Substitutions in a nanobody modelled against a bacterial carrier domain-containing protein

Target sequence: MGTEDKRVLELVAKVARKDVAAVSPDLRIAEDLGVKSVGRIELAALLEDELGVEIGNFEMRKPKTVREVIGLVNSKL

Starting nanobody (the binder), numbered sequentially along the chain: QVQLQQSGGGLVQAGGSLRLSCAASGRTGSITLVGWFRQAPGKEREFVGGIDTILDRTTYADSVRGRFTISRDDAKATVYLQMNSLKPEDTAVYYCATSNTGTPTSIDEDNGIWGQGTQVTVSS

The two are predicted to dock like this:
Amino acid sequence: MGTEDKRVLELVAKVARKDVAAVSPDLRIAEDLGVKSVGRIELAALLEDELGVEIGNFEMRKPKTVREVIGLVNSKL
Amino acid sequence: QVQLQQSGGGLVQAGGSLRLSCAASGRTGSITLVGWFRQAPGKEREFVGGIDTILDRTTYADSVRGRFTISRDDAKATVYLQMNSLKPEDTAVYYCATSNTGTPTSIDEDNGIWGQGTQVTVSS
């Protein structure tokens, strides 16, 4: 378990405009949470600002689920 | 990139116990699912148990439920398989594997990173 998993969930929830309690690792970013191209850019910027990681735009397009976003972020901490 | 190093196997008498270790190195924070699998000679690899580290949820195959327990030490980036009440049919090469896709049971060679395997032999 990564030390920042809860924070990543909170930021995904913020971008998706959902309660963090409704955001589980198995949800799909686009299909379940409605976070598409603009939202993914916003999410990458928030993750970079809040967690001090560097995420390329093409990198943020690859994760399909919240779990995969968490894995991506944790790979950079 | 993550690498998994296994340890803790060996020979034990039926009814005995062993603890297997799966130590991660590299970007270990990226690990979100860990599975334990085993393969006996001439048989297909089978799922033993696993942990979803985000949900903090463990799952076990029916054949080991109540006898095997998965735990972890986040400071050491290590996941353990405690095997109690061992039986000769538990004899196998045990593998740990990790993935960020699916569930612990769905980890395979395409989506997962695998440890090197450790032999567990349970004598009568």

All structures and effects on binding described here are computed, and none has been measured.

Round 1 introduces I31W and T53S, and the predicted verdict is essentially unchanged binding. Neither side chain at CDR1 position 31 engages the target steadily. In CDR2, S53 forms a backbone hydrogen bond with target M1, which T53 only grazes, but binder T32 stops resting on target R67. These changes may offset each other, and the starting design remains the incumbent.

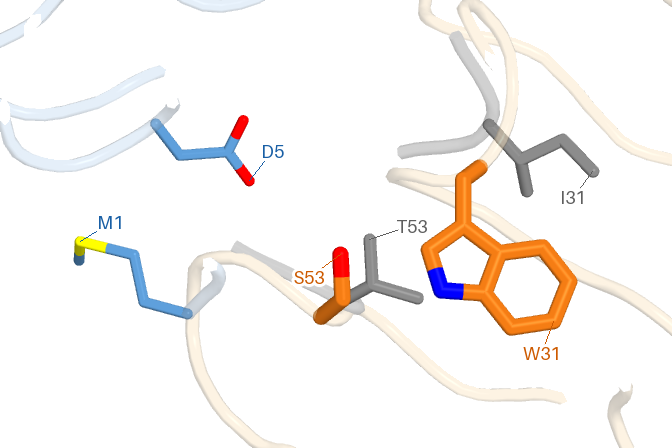
T53S and I31W near target M1 and D5, with old side chains gray, new ones orange and target residues blue. Each close-up shows one of several predicted models, with close polar atoms joined by dashes; the description keeps to bonds found in a majority of the models.

In round 2, G29Q, T32W, I54H and N100P are predicted to disfavor binding. In the incumbent, the G29 backbone bonds to target N74, T32 lies against R67, and I54 fits against P25, R67 and I70. The variant has no reliable placement and is dropped. A bulky tryptophan and a more polar histidine may suit these close contacts poorly.

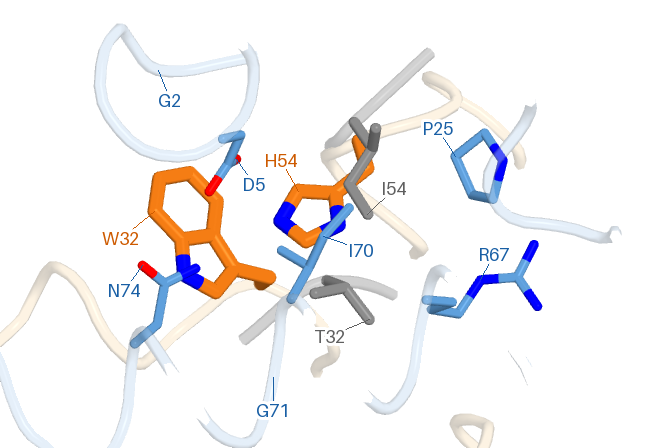
I54H and T32W with target P25, R67 and I70.

For the R27Q, S30P, T32P and L33F variant of round 3, the modelled interface binds worse. These CDR1 substitutions replace R27 and S30, which contact target S75, and T32 and L33, which contact R67. The resulting binding mode is uncertain. Proline restricts the backbone and removes its amide hydrogen, so the loop may be distorted.

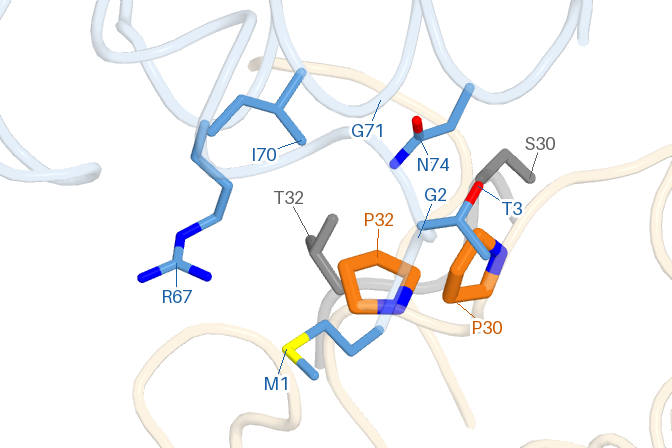
S30P and T32P overlaid on the earlier pose, near target R67 and N74.

In the presence of S30T, L33I, I54Y and T101D in round 4, predicted binding is diminished. Binder T101, in CDR3, hydrogen-bonds to target E68, and aspartate here could bring like charges together. Tyrosine may also crowd the site occupied by I54. With no dependable model of the complex, both explanations are tentative.

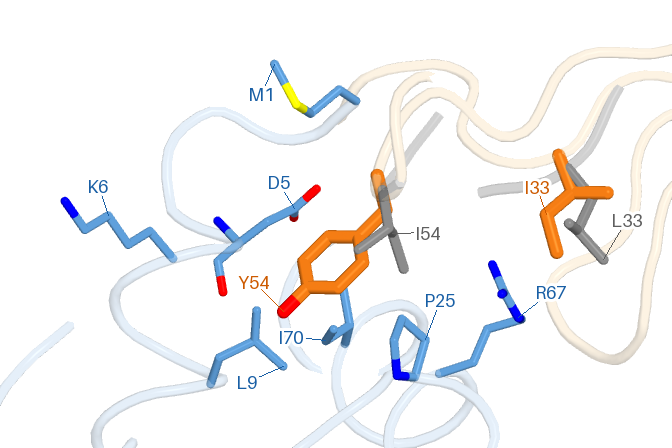
I54Y and L33I overlaid on the earlier pose, near target P25, R67 and I70.

Round 5 tests G29S, L55V and N100Q, and this variant is predicted to engage the target more strongly than the incumbent. S29 keeps the backbone bond to target N74 and adds one to the backbone of G2. V55 still rests on target P25, and Q100 stays peripheral. The binder shifts, giving up the contacts of S30 with target S75 and T101 with E68, while T28 and I31 reach target M1 and the T32 backbone bonds to R67. Serine, being less flexible than glycine, may steady CDR1. All three substitutions are carried forward.

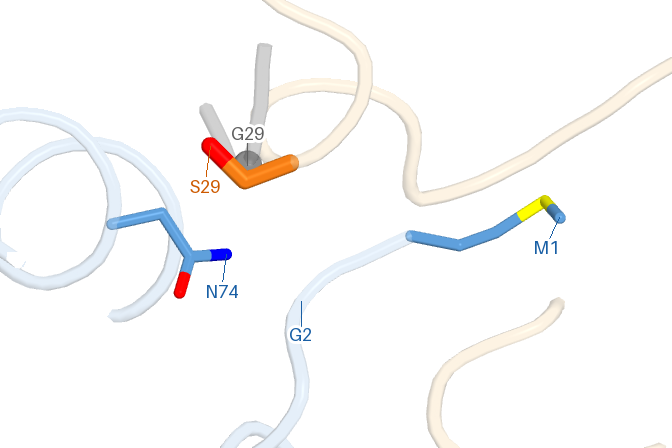
G29S with target M1, G2 and N74.

Round 6 applies T32K, L33R and I54K, and the computed verdict is greatly reduced binding. All three original residues contact target R67, with T32 hydrogen-bonding to it. The variant cannot be placed with confidence, plausibly because its new positive charges are repelled by that arginine.

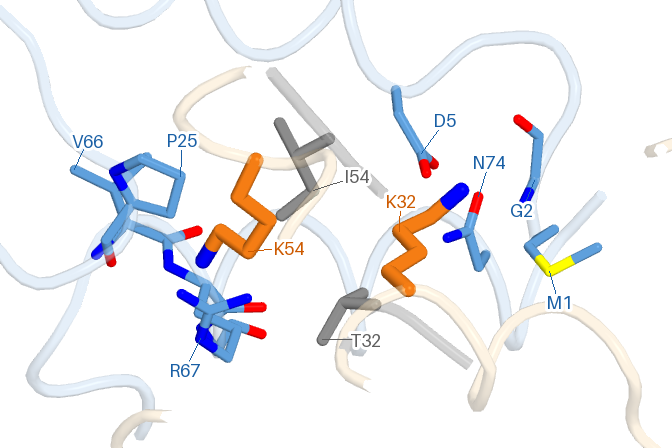
I54K and T32K overlaid on the earlier pose, near target D5, P25 and R67.

In round 7, S29G, V55G and R57I strongly disfavor binding in the model, and no credible arrangement emerges. Binder R57 has no steady contact to lose. Glycine at 55, however, removes the side chain that meets target P25, and glycine at 29 may loosen the backbone that bonds to G2 and N74.

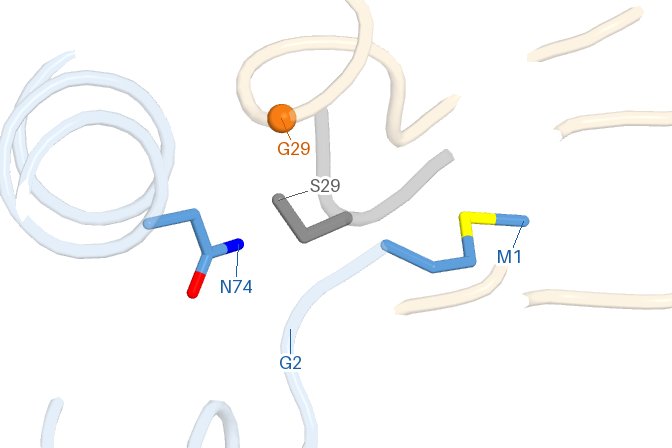
S29G with target M1, G2 and N74.

For the I31V and Q100D variant of round 8, the interface is expected to bind better. V31 keeps the backbone bond to target M1 but lacks the packing that I31 provides. D100, like Q100, only brushes target R67 and E68. Its negative charge might complement the arginine, but the contacts do not explain the gain. This variant becomes the incumbent.

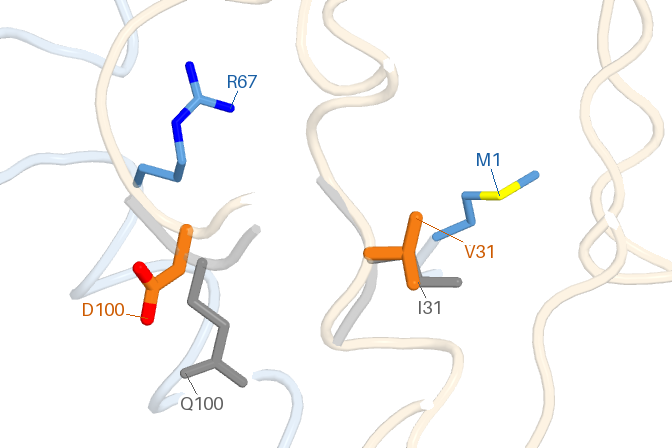
I31V and Q100D with target M1 and R67.

With D56Y and D100E in round 9, predicted binding is sharply diminished and the placement becomes unreliable. Binder D56 lies at the edge of the interface near target K6, so tyrosine may remove a weak electrostatic attraction. Glutamate at 100 keeps the charge but extends it, perhaps toward target E68.

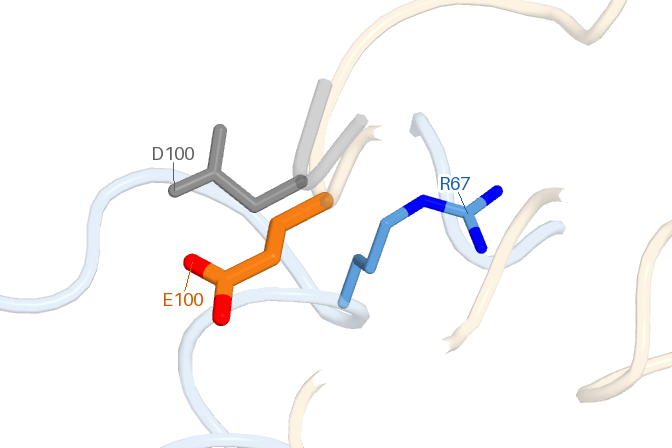
D100E overlaid on the earlier pose, near target R67.

Round 10 restores two starting residues with S29G and V31I, and the variant is predicted to engage the target far less strongly than the incumbent. G29 retains the backbone bond to target N74, but not the packing against it or the backbone bond that S29 now makes with M1. I31 touches M1 without the backbone bond of V31, and binder D52 comes close to the like-charged target D26. The weaker hold on the target's N terminus is a plausible cause.

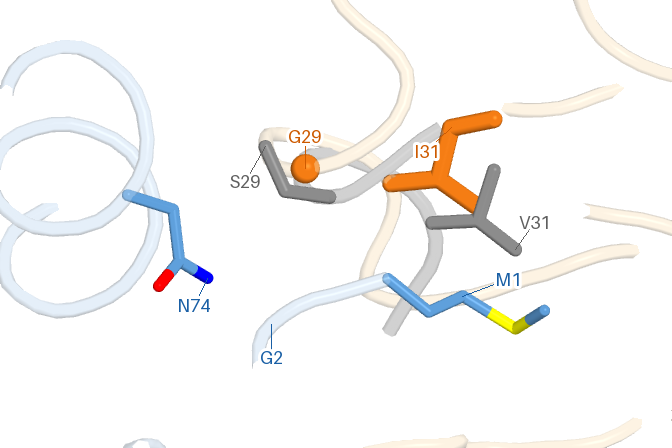
S29G and V31I with target M1, G2 and N74.

Round 11 combines T53Y, D100Y and G102A, for a predicted verdict of much weaker binding. In the incumbent, T53 sits against target M1, while D100 and G102 skirt R67. Every replacement is larger, and crowding could explain why the variant finds no well-defined position.

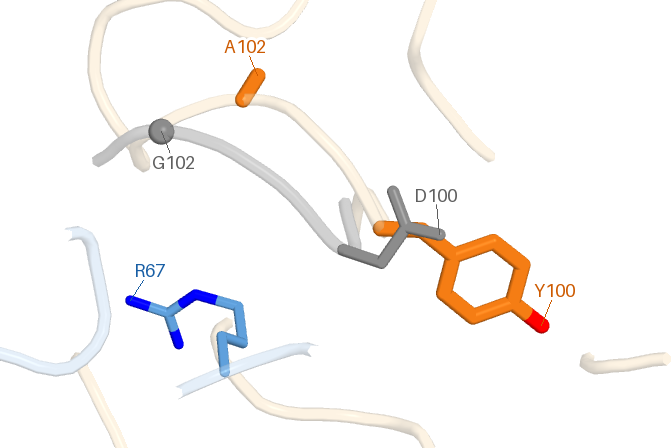
D100Y and G102A overlaid on the earlier pose, near target R67.

In round 12, S29N, I54K and T101V are computed to disfavor binding heavily. The structure is too uncertain to assign new contacts. As in round 6, lysine replaces the isoleucine that fits among target D5, P25, R67 and I70. Despite the nearby aspartate, this partly nonpolar site beside an arginine probably suits a positive charge poorly.

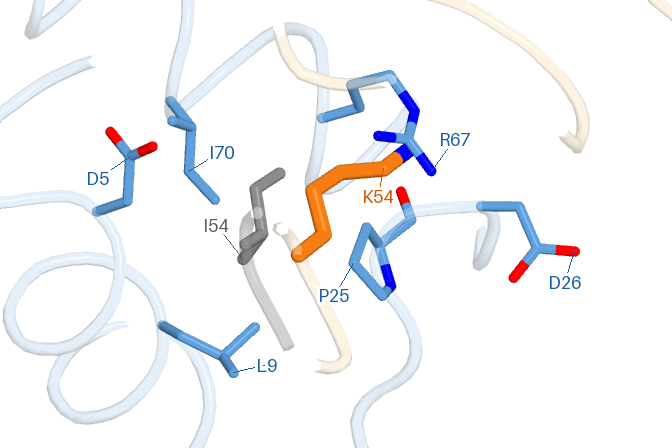
I54K overlaid on the earlier pose, near target D5, P25, R67 and I70.

For the T32P, I54M and D100F variant of round 13, the modelled interface binds far worse. Proline lacks the threonine hydroxyl and constrains a backbone that bonds to target R67. Methionine keeps position 54 nonpolar but changes its shape. No trustworthy complex is obtained, so the individual effects remain unresolved.

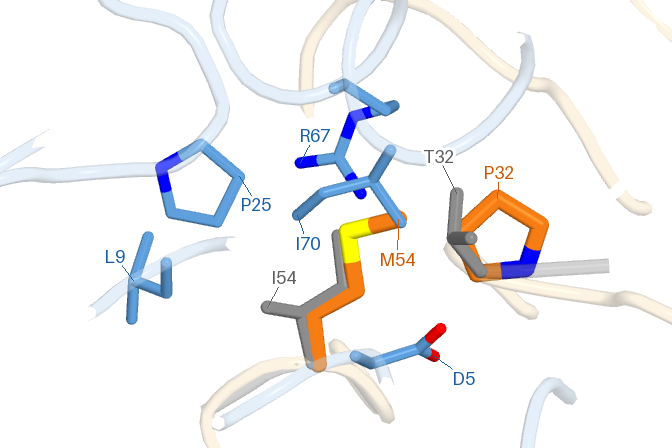
I54M and T32P overlaid on the earlier pose, near target P25, R67 and I70.

In the presence of S29L, V31P, D52L and T53W in round 14, predicted binding is greatly diminished. The binder moves to a different site, where L52 meets target E42, W53 and P31 graze E42 and R17 respectively, and L29 has no steady partner. Leucine cannot form the salt bridge that D52 makes with target R67, and the CDR1 backbone bonds to M1 and N74 also disappear. Together these losses probably release the original site.

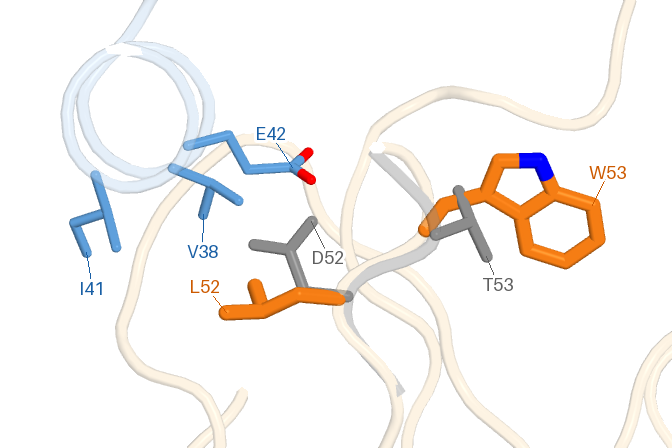
D52L and T53W with the old binder overlaid on the new pose, near target V38, I41 and E42.

Round 15 tests S30A, T32I and S99L, a variant expected to engage the target much less strongly than the incumbent. Its placement is doubtful. S30 and S99 make only glancing contacts, whereas T32 hydrogen-bonds to target R67. Isoleucine keeps threonine's branching but has no hydroxyl, which may account for part of the loss.

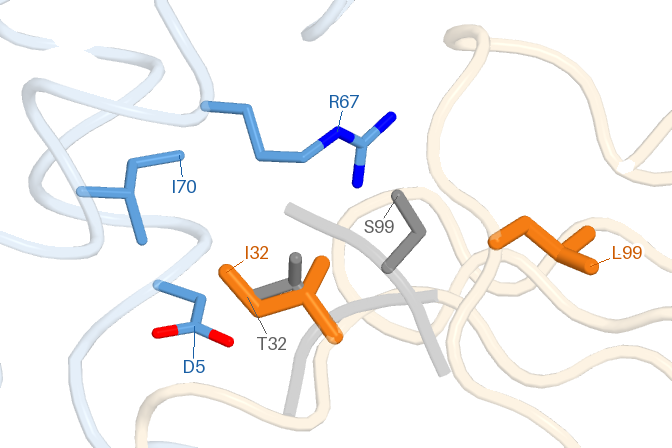
T32I and S99L overlaid on the earlier pose, near target D5, R67 and I70.

Round 16 pairs T32S with L33Y, and the computed verdict is markedly reduced binding. S32 preserves the hydrogen bonds to target R67, but Y33 scarcely reaches that arginine, against which L33 packs. Binder S29 loses its bond to target M1 and its packing on N74, and D52 approaches target D26. The ring may fit poorly, although threonine's missing methyl group could also matter.

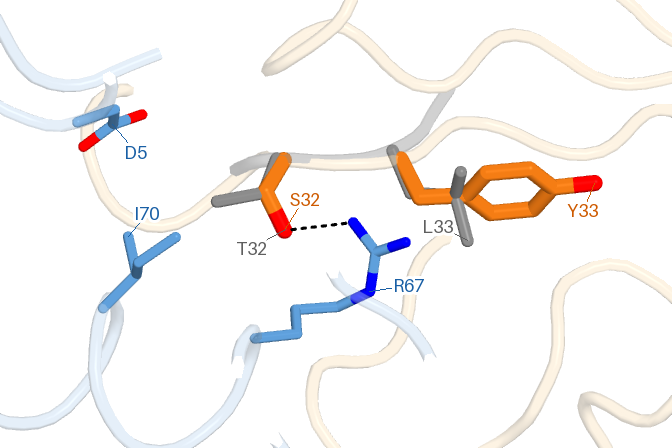
T32S and L33Y with target D5, R67 and I70.

In round 17, I54V, V55D and G102E are predicted to disfavor binding severely, and they leave the binding mode undetermined. Valine shortens a well-packed side chain, aspartate puts a charge against the nonpolar ring of target P25, and glutamate may be repelled by target D26.

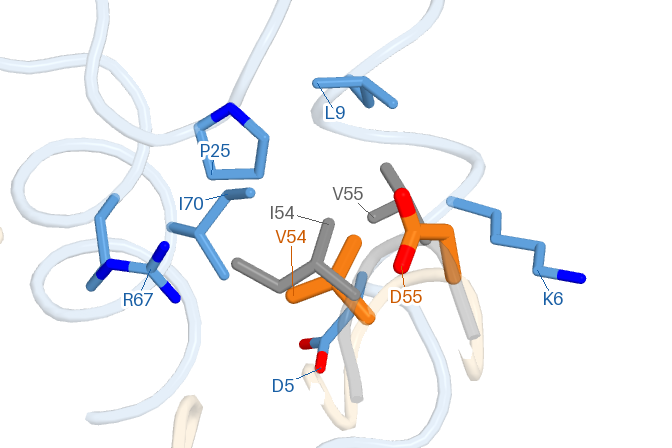
I54V and V55D overlaid on the earlier pose, near target P25, R67 and I70.

For the L33Q, R57T, D100Q and P104V variant of round 18, the interface is predicted to bind far better. Q33 packs against target R67 as leucine does and adds a hydrogen bond, a pairing that suits an amide. T57 and V104, like their predecessors, make no steady contact, and Q100 remains marginal. Binder T101 gains packing on target E68. S29 loses its bond to target M1 and D52 nears D26, so these changes, also seen in rounds 10 and 16, need not be decisive. Q33 is a plausible contributor but is not tested alone. All four substitutions enter the incumbent.

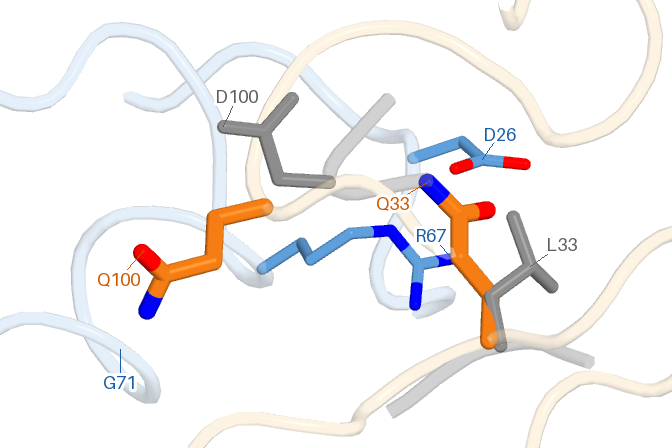
L33Q and D100Q with target D26, R67 and G71.

With T28S and T53S in round 19, predicted binding is strongly diminished. Each threonine loses a methyl group near target M1: position 28 goes from slight contact to none that is steady, and position 53 from packing to slight contact. Binder I54 gains target L9, but S29 stops packing on N74 and D52 on P25. T53S is part of a neutral pair in round 1, so its effect may depend on context, or T28S may be responsible.

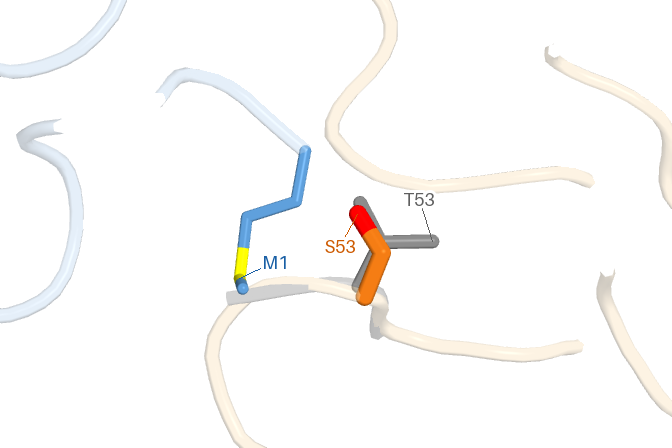
T53S with target M1.

The best design overall is that of round 18, which carries G29S, I31V, L33Q, L55V, R57T, N100Q and P104V. It has a confidently modelled interface and is predicted to bind far better than the starting design.

Final sequence: QVQLQQSGGGLVQAGGSLRLSCAASGRTSSVTQVGWFRQAPGKEREFVGGIDTIVDTTTYADSVRGRFTISRDDAKATVYLQMNSLKPEDTAVYYCATSQTGTVTSIDEDNGIWGQGTQVTVSS

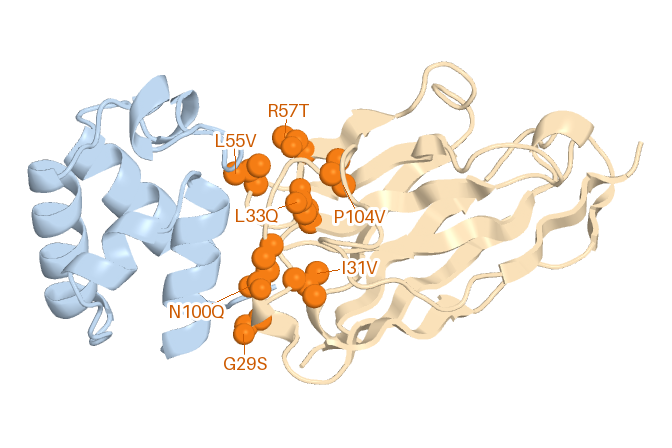
The final complex, with the target pale blue, the binder pale orange and side chains that differ from the start as orange spheres.

The predictions favor a binder that surrounds the target's helical R67 with complementary groups: an acid at 52 for the salt bridge, threonine at 32 and glutamine at 33 for hydrogen bonds and packing. They favor compact nonpolar residues in CDR2, with I54 against target D5, P25 and I70, and V55 against P25. Small side chains suit the rest of the site, with S29 at target N74, V31 and T53 at target M1 alongside framework R72, and T101 at target E68.

The predictions disfavor variants that put positive charge near target R67, proline at CDR1 positions 30 to 32, aromatic rings at 32, 33, 53 or 54, or glycine or aspartate at 55. Every variant that replaces I54 also fares worse. Because substitutions are always tested in combination, these preferences are inferences about individual positions.